# A helical minibinder against a Nitrosospira adhesin-like protein

A methionine lies on a β-sheet of the surface-adhesin protein E-like domain-containing protein from Nitrosospira, with threonines and aromatic side chains for neighbours. This patch was the centre of the site addressed by a 91-residue helical minibinder. All structures and changes in binding described here came from computation, and none from experiment.

Target sequence: MRYLAAMLIAIFSASSSAEWVQFALGTTGPAYYDKDRIKDLGKGVISVWEKFVITDDLLKKSIAMDPSFKDYRYTVTRGNINCNEHKFARTAMYAYSTNRSPFFSYSYTEKDIEYIDIVPHSMGEELMRLLCPKK

Starting binder: NREKFIQQARKQALKLKDDLEDEVYEAVISAIEKMKEKEASEELLKKLLRVLQFGIFLSSVDKDEEKRKENKEILSKQINKQLEKVIKEVQ

In silico complex, binder last:
């Protein structure tokens, strides 16, 4: 009884913790970030996870490239916001169907990421405004 | 199966053409043809395909429909960074 309860608690604890907060609604649809998975990487850089519900345009392009994308529903991405320099980099992409495991992924190491300027009035600017310290 | 991956890479690159600066598009094409010429491994070709699929996602998500020049510059910078990494592994 104790060991089963301890195992269940450990399994439950490992699987908990995502709350998707909508932060933008654009021509590509709603965008969300995970408020429970924001990490301080130091030097004014934070790591954040975003979720995008796939648009018809992206789905059509993806199927045309690779038919295994036919059930593509949403994407979860990891990104870094440099709050001091106002730059952003997407460092990982995970494509999902209705299954809990992604069917496609791409990521690269921190040393290989490319930071770009956050474009004014973009979704990236809104995310920076919400998540970066106000100073 | 290498020839199938080469054909797929050309198709993916063509779908990105309008979203990339001309110089970066030509660099993608040049990388594909170099991989064919050098008989690059299936694993390296798959790595290129993953970079291009990531680019397709970026072109959909990070798009400001009123700032087409800026969209091209951003995507091109990101793709070129990853492309250079893949090209270095050729040979």
């Amino acid at each position: 009884m104790r060991y089963l309860a301890a195992m269940l608690i450990a399994i439950f604890s490992a699987s908990s913790s995502a709350e998707w907060v909508q932060f933008a609604l654009g021509t590509t649809g709603p965008a969300y970030y995970d408020k429970d998975r924001i990490k301080d990487l130091g030097k004014g850089v934070i790591s954040v996870w975003e979720k995008f519900v796939i648009t018809d345009d992206l789905l059509k392009k993806s199927i045309a490239m690779d038919p295994s994308f036919k059930d593509y529903r949403y994407t979860v991405t990891r990104g870094n916001i440099n709050c001091n320099e106002h730059k952003f980099a997407r460092t990982a992409m995970y494509a999902y169907s209705t299954n809990r495991s992604p069917f496609f992924s791409y990521s690269y190491t921190e040393k290989d990421i490319e930071y770009i300027d956050i474009v004014p009035h973009s979704m990236g600017e809104e995310l920076m405004r919400l998540l970066c310290p106000k100073k | 199966n290498r020839e199938k991956f080469i054909q797929q890479a050309r198709k993916q690159a063509l779908k990105l053409k309008d979203d990339l600066e001309d110089e970066v598009y030509e660099a993608v094409i040049s990388a594909i043809e170099k991989m064919k010429e050098k008989e690059a491994s299936e694993e390296l070709l798959k790595k290129l395909l993953r970079v291009l699929q990531f680019g397709i996602f970026l072109s959909s998500v990070d798009k400001d429909e009123e700032k087409r020049k800026e969209n091209k510059e951003i995507l091109s910078k990101q793709i070129n960074k990853q492309l250079e990494k893949v090209i270095k592994e050729v040979q």

In the starting model, the binder's third helix lay across the sheet, over the target's Met93, Phe104 and Tyr106. Its first helix met the target's helical Met65, and its fourth followed the stretch from Asp112 to Ile116. Each candidate carried one or two binder mutations and was compared with the incumbent, the best design up to that point.

## The sheet and its borders

The first candidate carried F57I. The binder's Phe57, on helix 3, had rested against the target's Phe52, Thr75, Thr77 and Met93. The predicted effect on binding was negligible, and the starting design remained the incumbent. Isoleucine kept Met93 and reached Phe104, while the binder's Val61 picked up Thr75. Contacts gained and lost around the interface may have roughly cancelled.

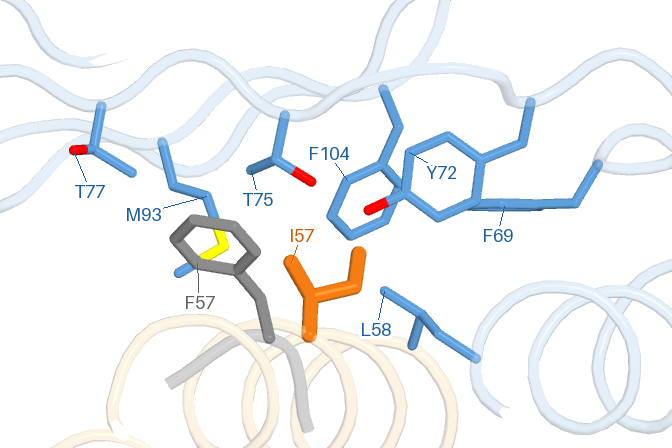
F57I near target Thr75, Thr77, Met93 and Phe104, with the old side chain gray, the new one orange and target residues blue. Dashes in these pictures mark polar contacts in a single prediction; some don't hold up in repeat predictions, and the text doesn't count them.

K67F replaced a lysine in the binder's loop between helices 3 and 4, where it had touched the target's Val119. Following this mutation, the binder was expected to hold about as tightly as before, so it was not adopted. The ring kept Val119 and added Pro120 and His121. Extra contact at this edge apparently brought no net benefit.

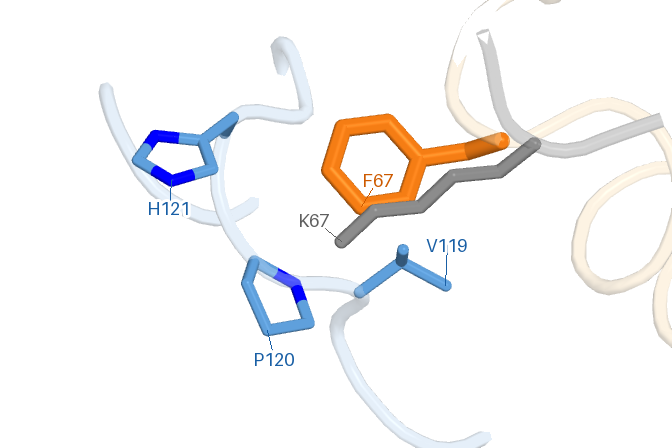
K67F beside target Val119, Pro120 and His121.

Q12I and V51F came together. Gln12, on helix 1, had leaned on the target's Met65, and Val51, on helix 3, on its Tyr106. Judged against the incumbent, the pair diminished predicted binding and was dropped. No reliable bound arrangement emerged. A phenylalanine might have crowded Tyr106, but the loss could not be assigned to either mutation alone.

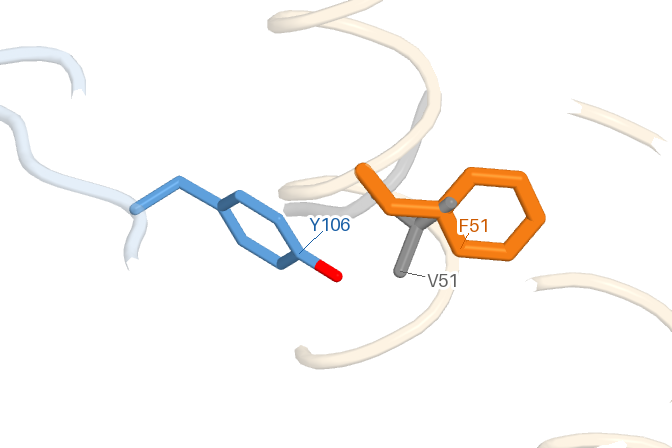
V51F next to target Tyr106.

## The fourth helix and the Ile116 loop

N71R and I74V both fell on helix 4. Asn71 had made no persistent contact with the target, whereas Ile74 had lain against its Ile116. The binder bearing both was predicted to stick far better and became the incumbent.

Arg71 now packed against Ile116, and Val74 against Glu114. Elsewhere, the binder's Phe54 gained the target's Thr91, and its Gln8 exchanged a hydrogen bond to the Met65 backbone for one to Asp66. Arginine offers a long hydrocarbon stem and a positive tip, plausibly a good match for a hydrophobic residue in an acidic loop. The smaller valine may have eased the fit, although neither mutation was tested separately.

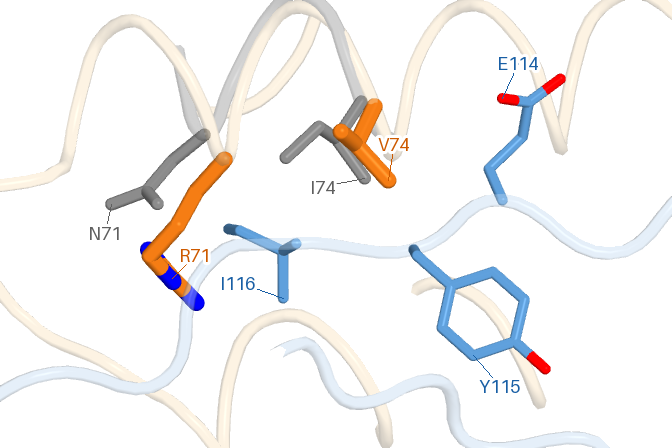
I74V and N71R beside target Glu114, Tyr115 and Ile116, with the old binder laid onto the new pose.

## In and around the central helix

F57I was then tried in the new incumbent, where Phe57 touched the target's Thr75, Thr77 and Met93. This candidate fell far short of the incumbent in predicted binding. Isoleucine kept Met93 but left the threonines for Phe69, Tyr72 and Phe104. The binder shifted, and helix 1 lost hydrogen bonds to the target's Asp66 and Ala64. The incumbent's fit may have depended more on the flat ring than the starting design's had: a mutation tolerated in one background was costly in another.

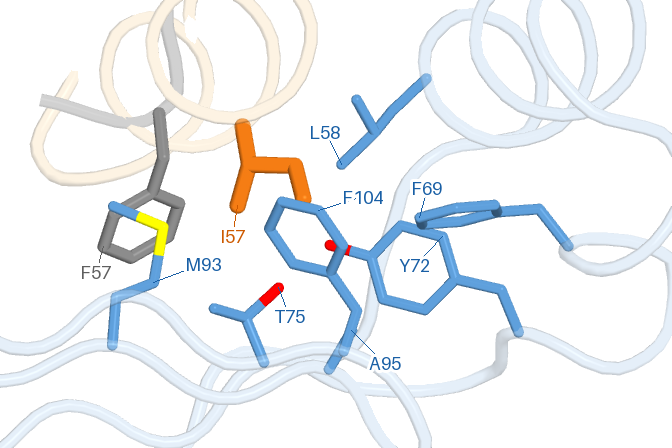
F57I among target Phe69, Tyr72, Thr75, Met93 and Phe104.

L75Y changed a helix 4 leucine that had no lasting contact with the target. By prediction, it left the binder holding less tightly. Tyrosine found no steady partner either, and the binder's Leu58 lost touch with the target's Tyr108. Disturbed packing within the binder was a possible cause, but the contacts did not settle the matter.

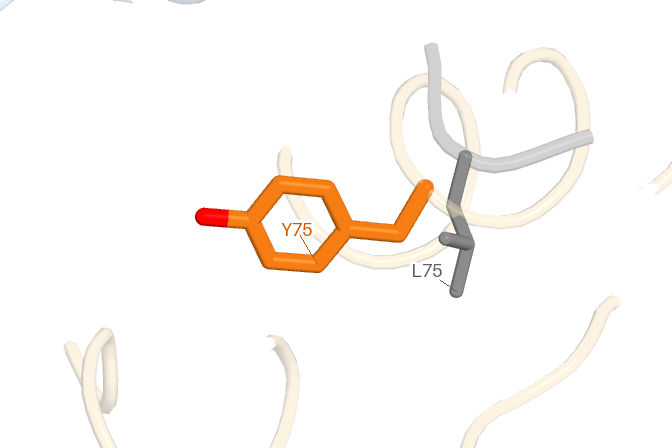
L75Y, with no target residue close enough to be drawn.

F57Y added a hydroxyl to the ring that sat on the target's Thr75, Thr77 and Met93. The computed verdict was detrimental. Tyrosine retained the same partners, so the contacts alone offered no explanation. Its hydroxyl may have been partly shielded from water without gaining a hydrogen bond in return.

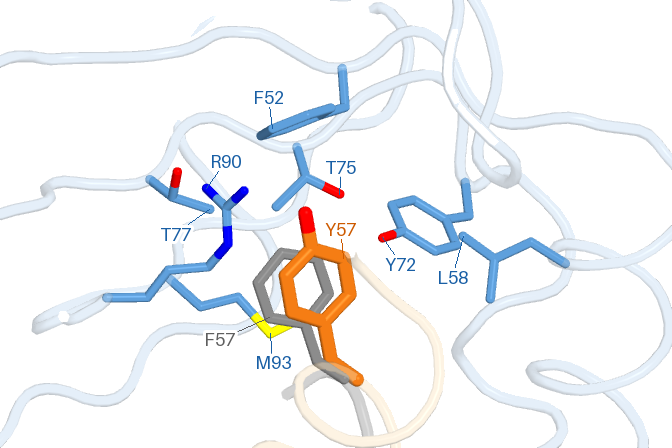
F57Y among target Phe52, Thr75, Thr77 and Met93.

The next candidate combined Q12E with L58F. Gln12 had touched the target's Met65, and the binder's Leu58 had packed against Arg90 and Tyr108. Following these mutations, binding was expected to be far weaker. The model could not place the binder with confidence. Glutamate would have brought negative charge near the target's Asp66, and phenylalanine more bulk against the sheet; either or both could have been responsible.

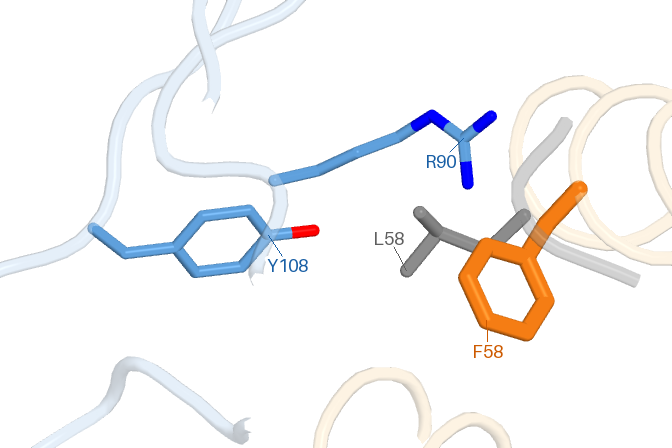
L58F beside target Arg90 and Tyr108.

F57K put a charged, flexible side chain in place of the ring contacting the target's Thr75, Thr77 and Met93. Relative to the incumbent, it reduced predicted binding. The binder adopted a different pose, with the lysine forming a salt bridge to Asp66, hydrogen-bonding to Ser68 and lying against Phe69 and Phe104. These contacts apparently did not repay leaving the Met93 patch. Like isoleucine and tyrosine, lysine seemed a poorer match there than a plain aromatic ring in this incumbent.

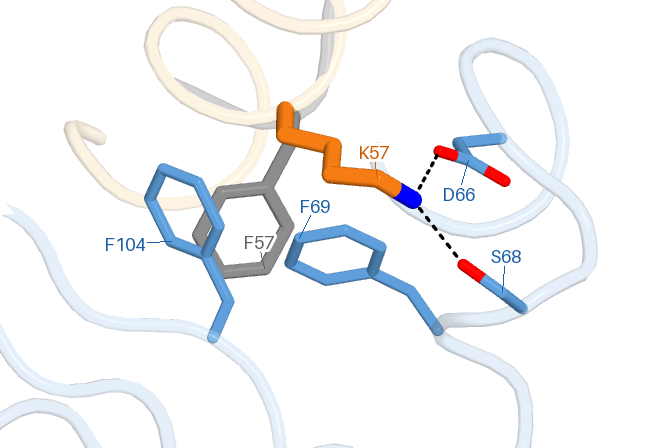
F57K with target Asp66, Ser68, Phe69 and Phe104, the old binder laid onto the new pose.

## The Asp117 rim

K67G and E70D shortened two neighbouring binder side chains. In the incumbent, Lys67 formed a salt bridge with the target's Asp117 and touched Val119. Glu70 packed against Ile116 and Asp117 and hydrogen-bonded to the latter's backbone, despite their like charges. The binder bearing both mutations was modelled as sticking less well. Neither new residue held a steady contact, and the pose shifted. Reach probably mattered at this rim, since aspartate preserved the charge of glutamate but not its contacts, though glycine could also have loosened the loop.

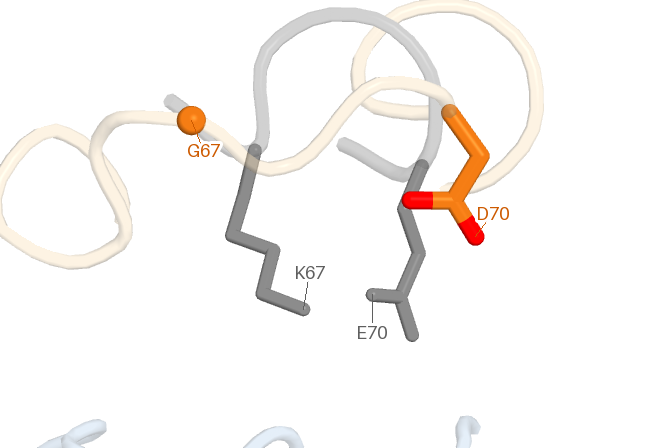
E70D and K67G, with the old binder laid onto the new pose and no target residue near enough to be drawn.

## The tyrosine pair and Arg90

Q82W replaced a helix 4 glutamine that hydrogen-bonded to the target's Tyr106 and Asp112 and packed against Tyr106 and Tyr108. The tryptophan candidate greatly underperformed the incumbent in the prediction. No dependable pose was found. The indole was probably too large for this position and unable to reproduce the amide's hydrogen bonds.

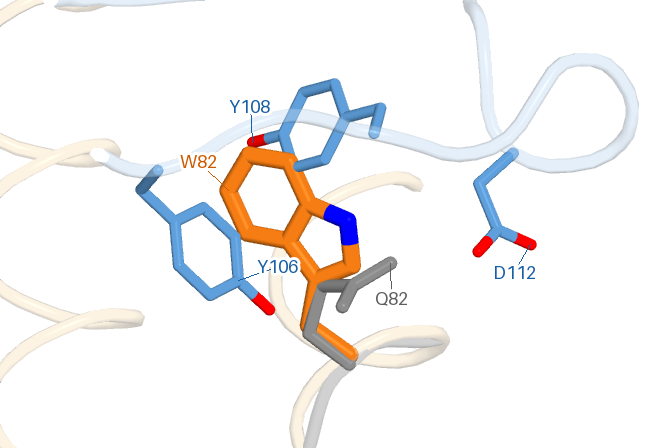
Q82W beside target Tyr106, Tyr108 and Asp112, with the variant laid onto the earlier design's pose.

F54I altered the helix 3 ring that spanned the target's Thr91, Ala92, Met93, Tyr106 and Tyr108. It left the binder with far weaker computed binding, and again the complex was poorly defined. Isoleucine is strongly hydrophobic, but its short, branched shape presumably could not cover both the strand and the tyrosines.

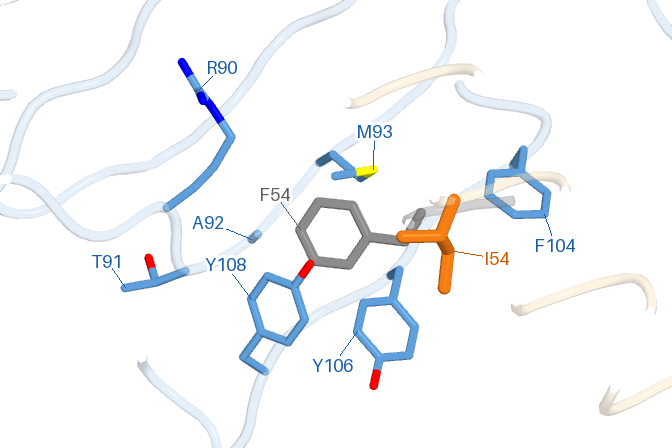
F54I among target Thr91, Ala92, Met93, Tyr106 and Tyr108.

D62Y was paired with Q82L. The binder's loop residue Asp62 had formed a salt bridge with the target's Arg90, while Gln82 had hydrogen-bonded to Tyr106 and Asp112. The predicted effect was strongly detrimental. Tyr62 only grazed Arg90 and Ile116, and Leu82 kept just its packing on Tyr106. The binder's Phe54 also lost Thr91 and Ala92. Removing polar pairings at both positions was a likely cause, though their separate costs remained unknown.

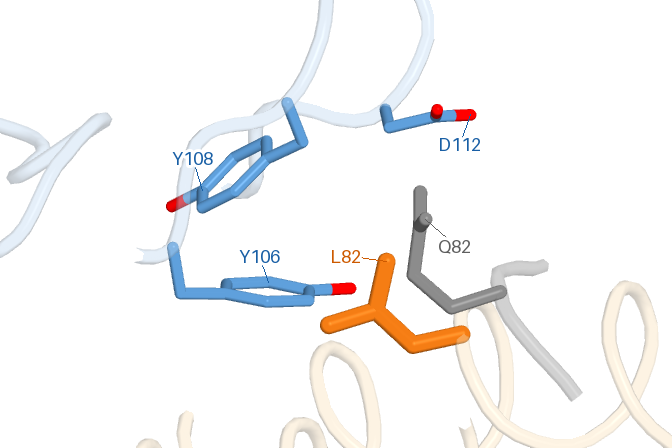
Q82L beside target Tyr106, Tyr108 and Asp112.

V61L enlarged a helix 3 valine that lay against the target's Phe52 and Arg90. After this mutation, the binder was expected to bind far less tightly. Leucine kept both partners and gained a backbone hydrogen bond with Thr28, but the salt bridge between binder Asp62 and target Arg90 disappeared. The longer side chain may have pushed that neighbouring pair apart.

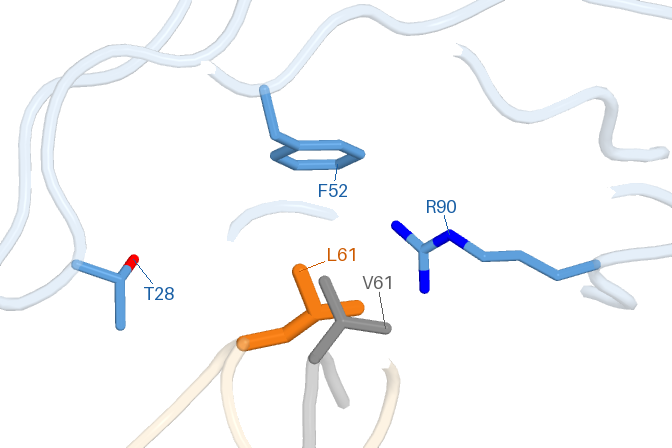
V61L with target Thr28, Phe52 and Arg90.

F54V came with K85Q. Phe54 had covered the target's Thr91 to Met93 and both tyrosines, and Lys85, on helix 4, had formed a salt bridge with Asp112 while lying near the like-charged Lys111. Judged against the incumbent, predicted binding was greatly diminished. Valine touched Met93, Phe104 and Tyr106 but lost Thr91, Ala92 and Tyr108; glutamine hydrogen-bonded to Asp112; and the pose shifted. This agreed with the need for a ring suggested by F54I, although K85Q may have contributed.

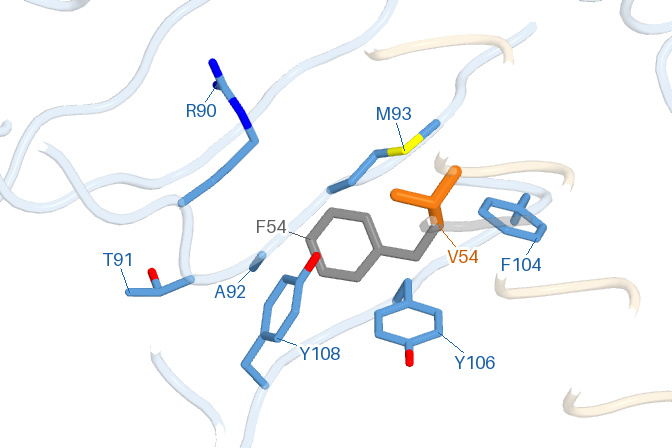
F54V among target Thr91, Ala92, Met93, Phe104, Tyr106 and Tyr108.

## The flanks at Val119 and Met65

D64V changed a binder loop aspartate that had rested on the target's Val119. The binder bearing it was predicted to stick far less well. Valine merely brushed Ser122, and at the centre the binder's Phe54 lost Thr91 and its Leu58 lost Tyr108. Aspartate often stabilises turns by hydrogen-bonding to nearby backbone, so it may have held the loop in shape. A hydrophobic neighbour on the target was evidently no guarantee that a hydrophobic replacement would suit.

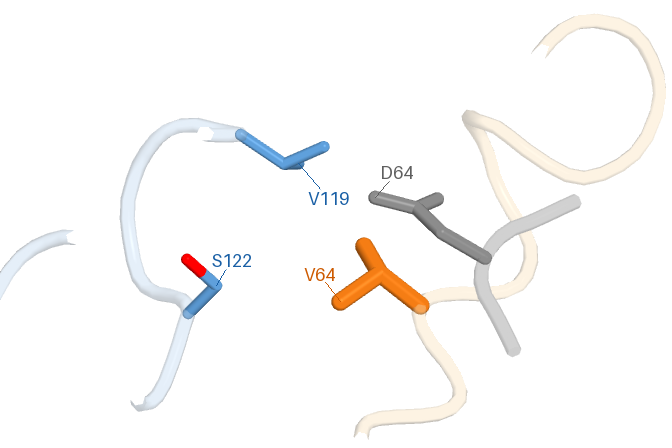
D64V near target Val119 and Ser122.

Q12K placed a positive charge on helix 1, where glutamine had touched the target's Met65. This candidate was predicted to outbind the incumbent and replaced it. Lysine kept Met65 and added packing and a salt bridge with Asp66, while the binder's Gln8 gave up its hydrogen bond to that aspartate. A hydrocarbon stem ending in a positive charge probably suited the adjacent methionine and acid. Isoleucine and glutamate lacked that combination, but both had been tried only alongside other mutations.

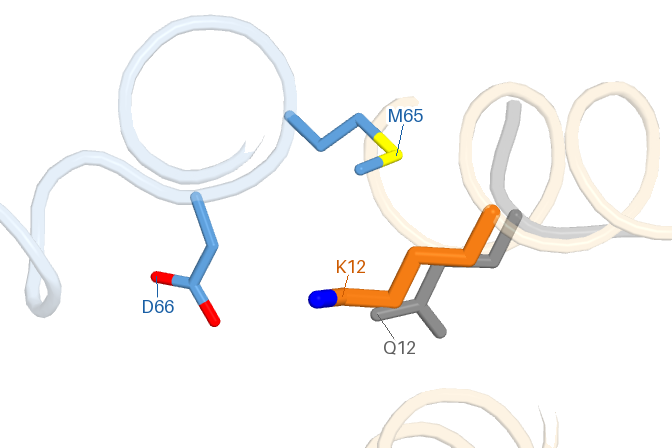
Q12K beside target Met65 and Asp66.

## The assembled interface

The best design carried Q12K, N71R and I74V. Its predicted binding was far better than that of the starting binder, and its interface was modelled with confidence.

Final binder: NREKFIQQARKKALKLKDDLEDEVYEAVISAIEKMKEKEASEELLKKLLRVLQFGIFLSSVDKDEEKRKERKEVLSKQINKQLEKVIKEVQ

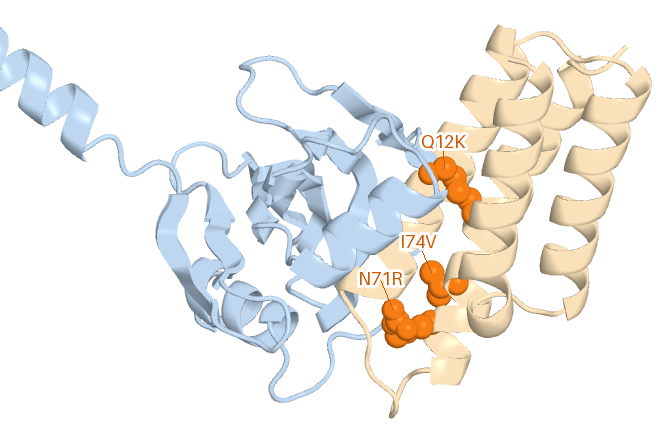
The whole final complex, with the target pale blue, the binder pale orange and the side chains that differ from the start as orange spheres.

The predictions favoured a hydrophobic centre of closely matched shape. Binder positions 54 and 57 were best served by phenylalanine, the first spanning the target's Met93, Tyr106 and Tyr108, the second covering Thr75, Thr77 and Met93. Beside them, a compact valine at 61 suited the target's Phe52 and Arg90.

Around this centre, the models favoured polar side chains with the reach to meet their partners: lysine at 12 for the target's Met65 and Asp66, glutamine at 82 for Tyr106 and Asp112, and arginine at 71 together with valine at 74 along the Ile116 loop. Asp62, paired with the target's Arg90, and Asp64 appeared worth keeping in the binder's loop, as did Lys67 and Glu70 taken together.

In the improved design, the predictions argued against replacing the central rings with branched aliphatics, adding a hydroxyl or charge at 57, introducing larger side chains at 61, 75 or 82, and trading the polar residues at 62, 64 and 82 for hydrophobic ones.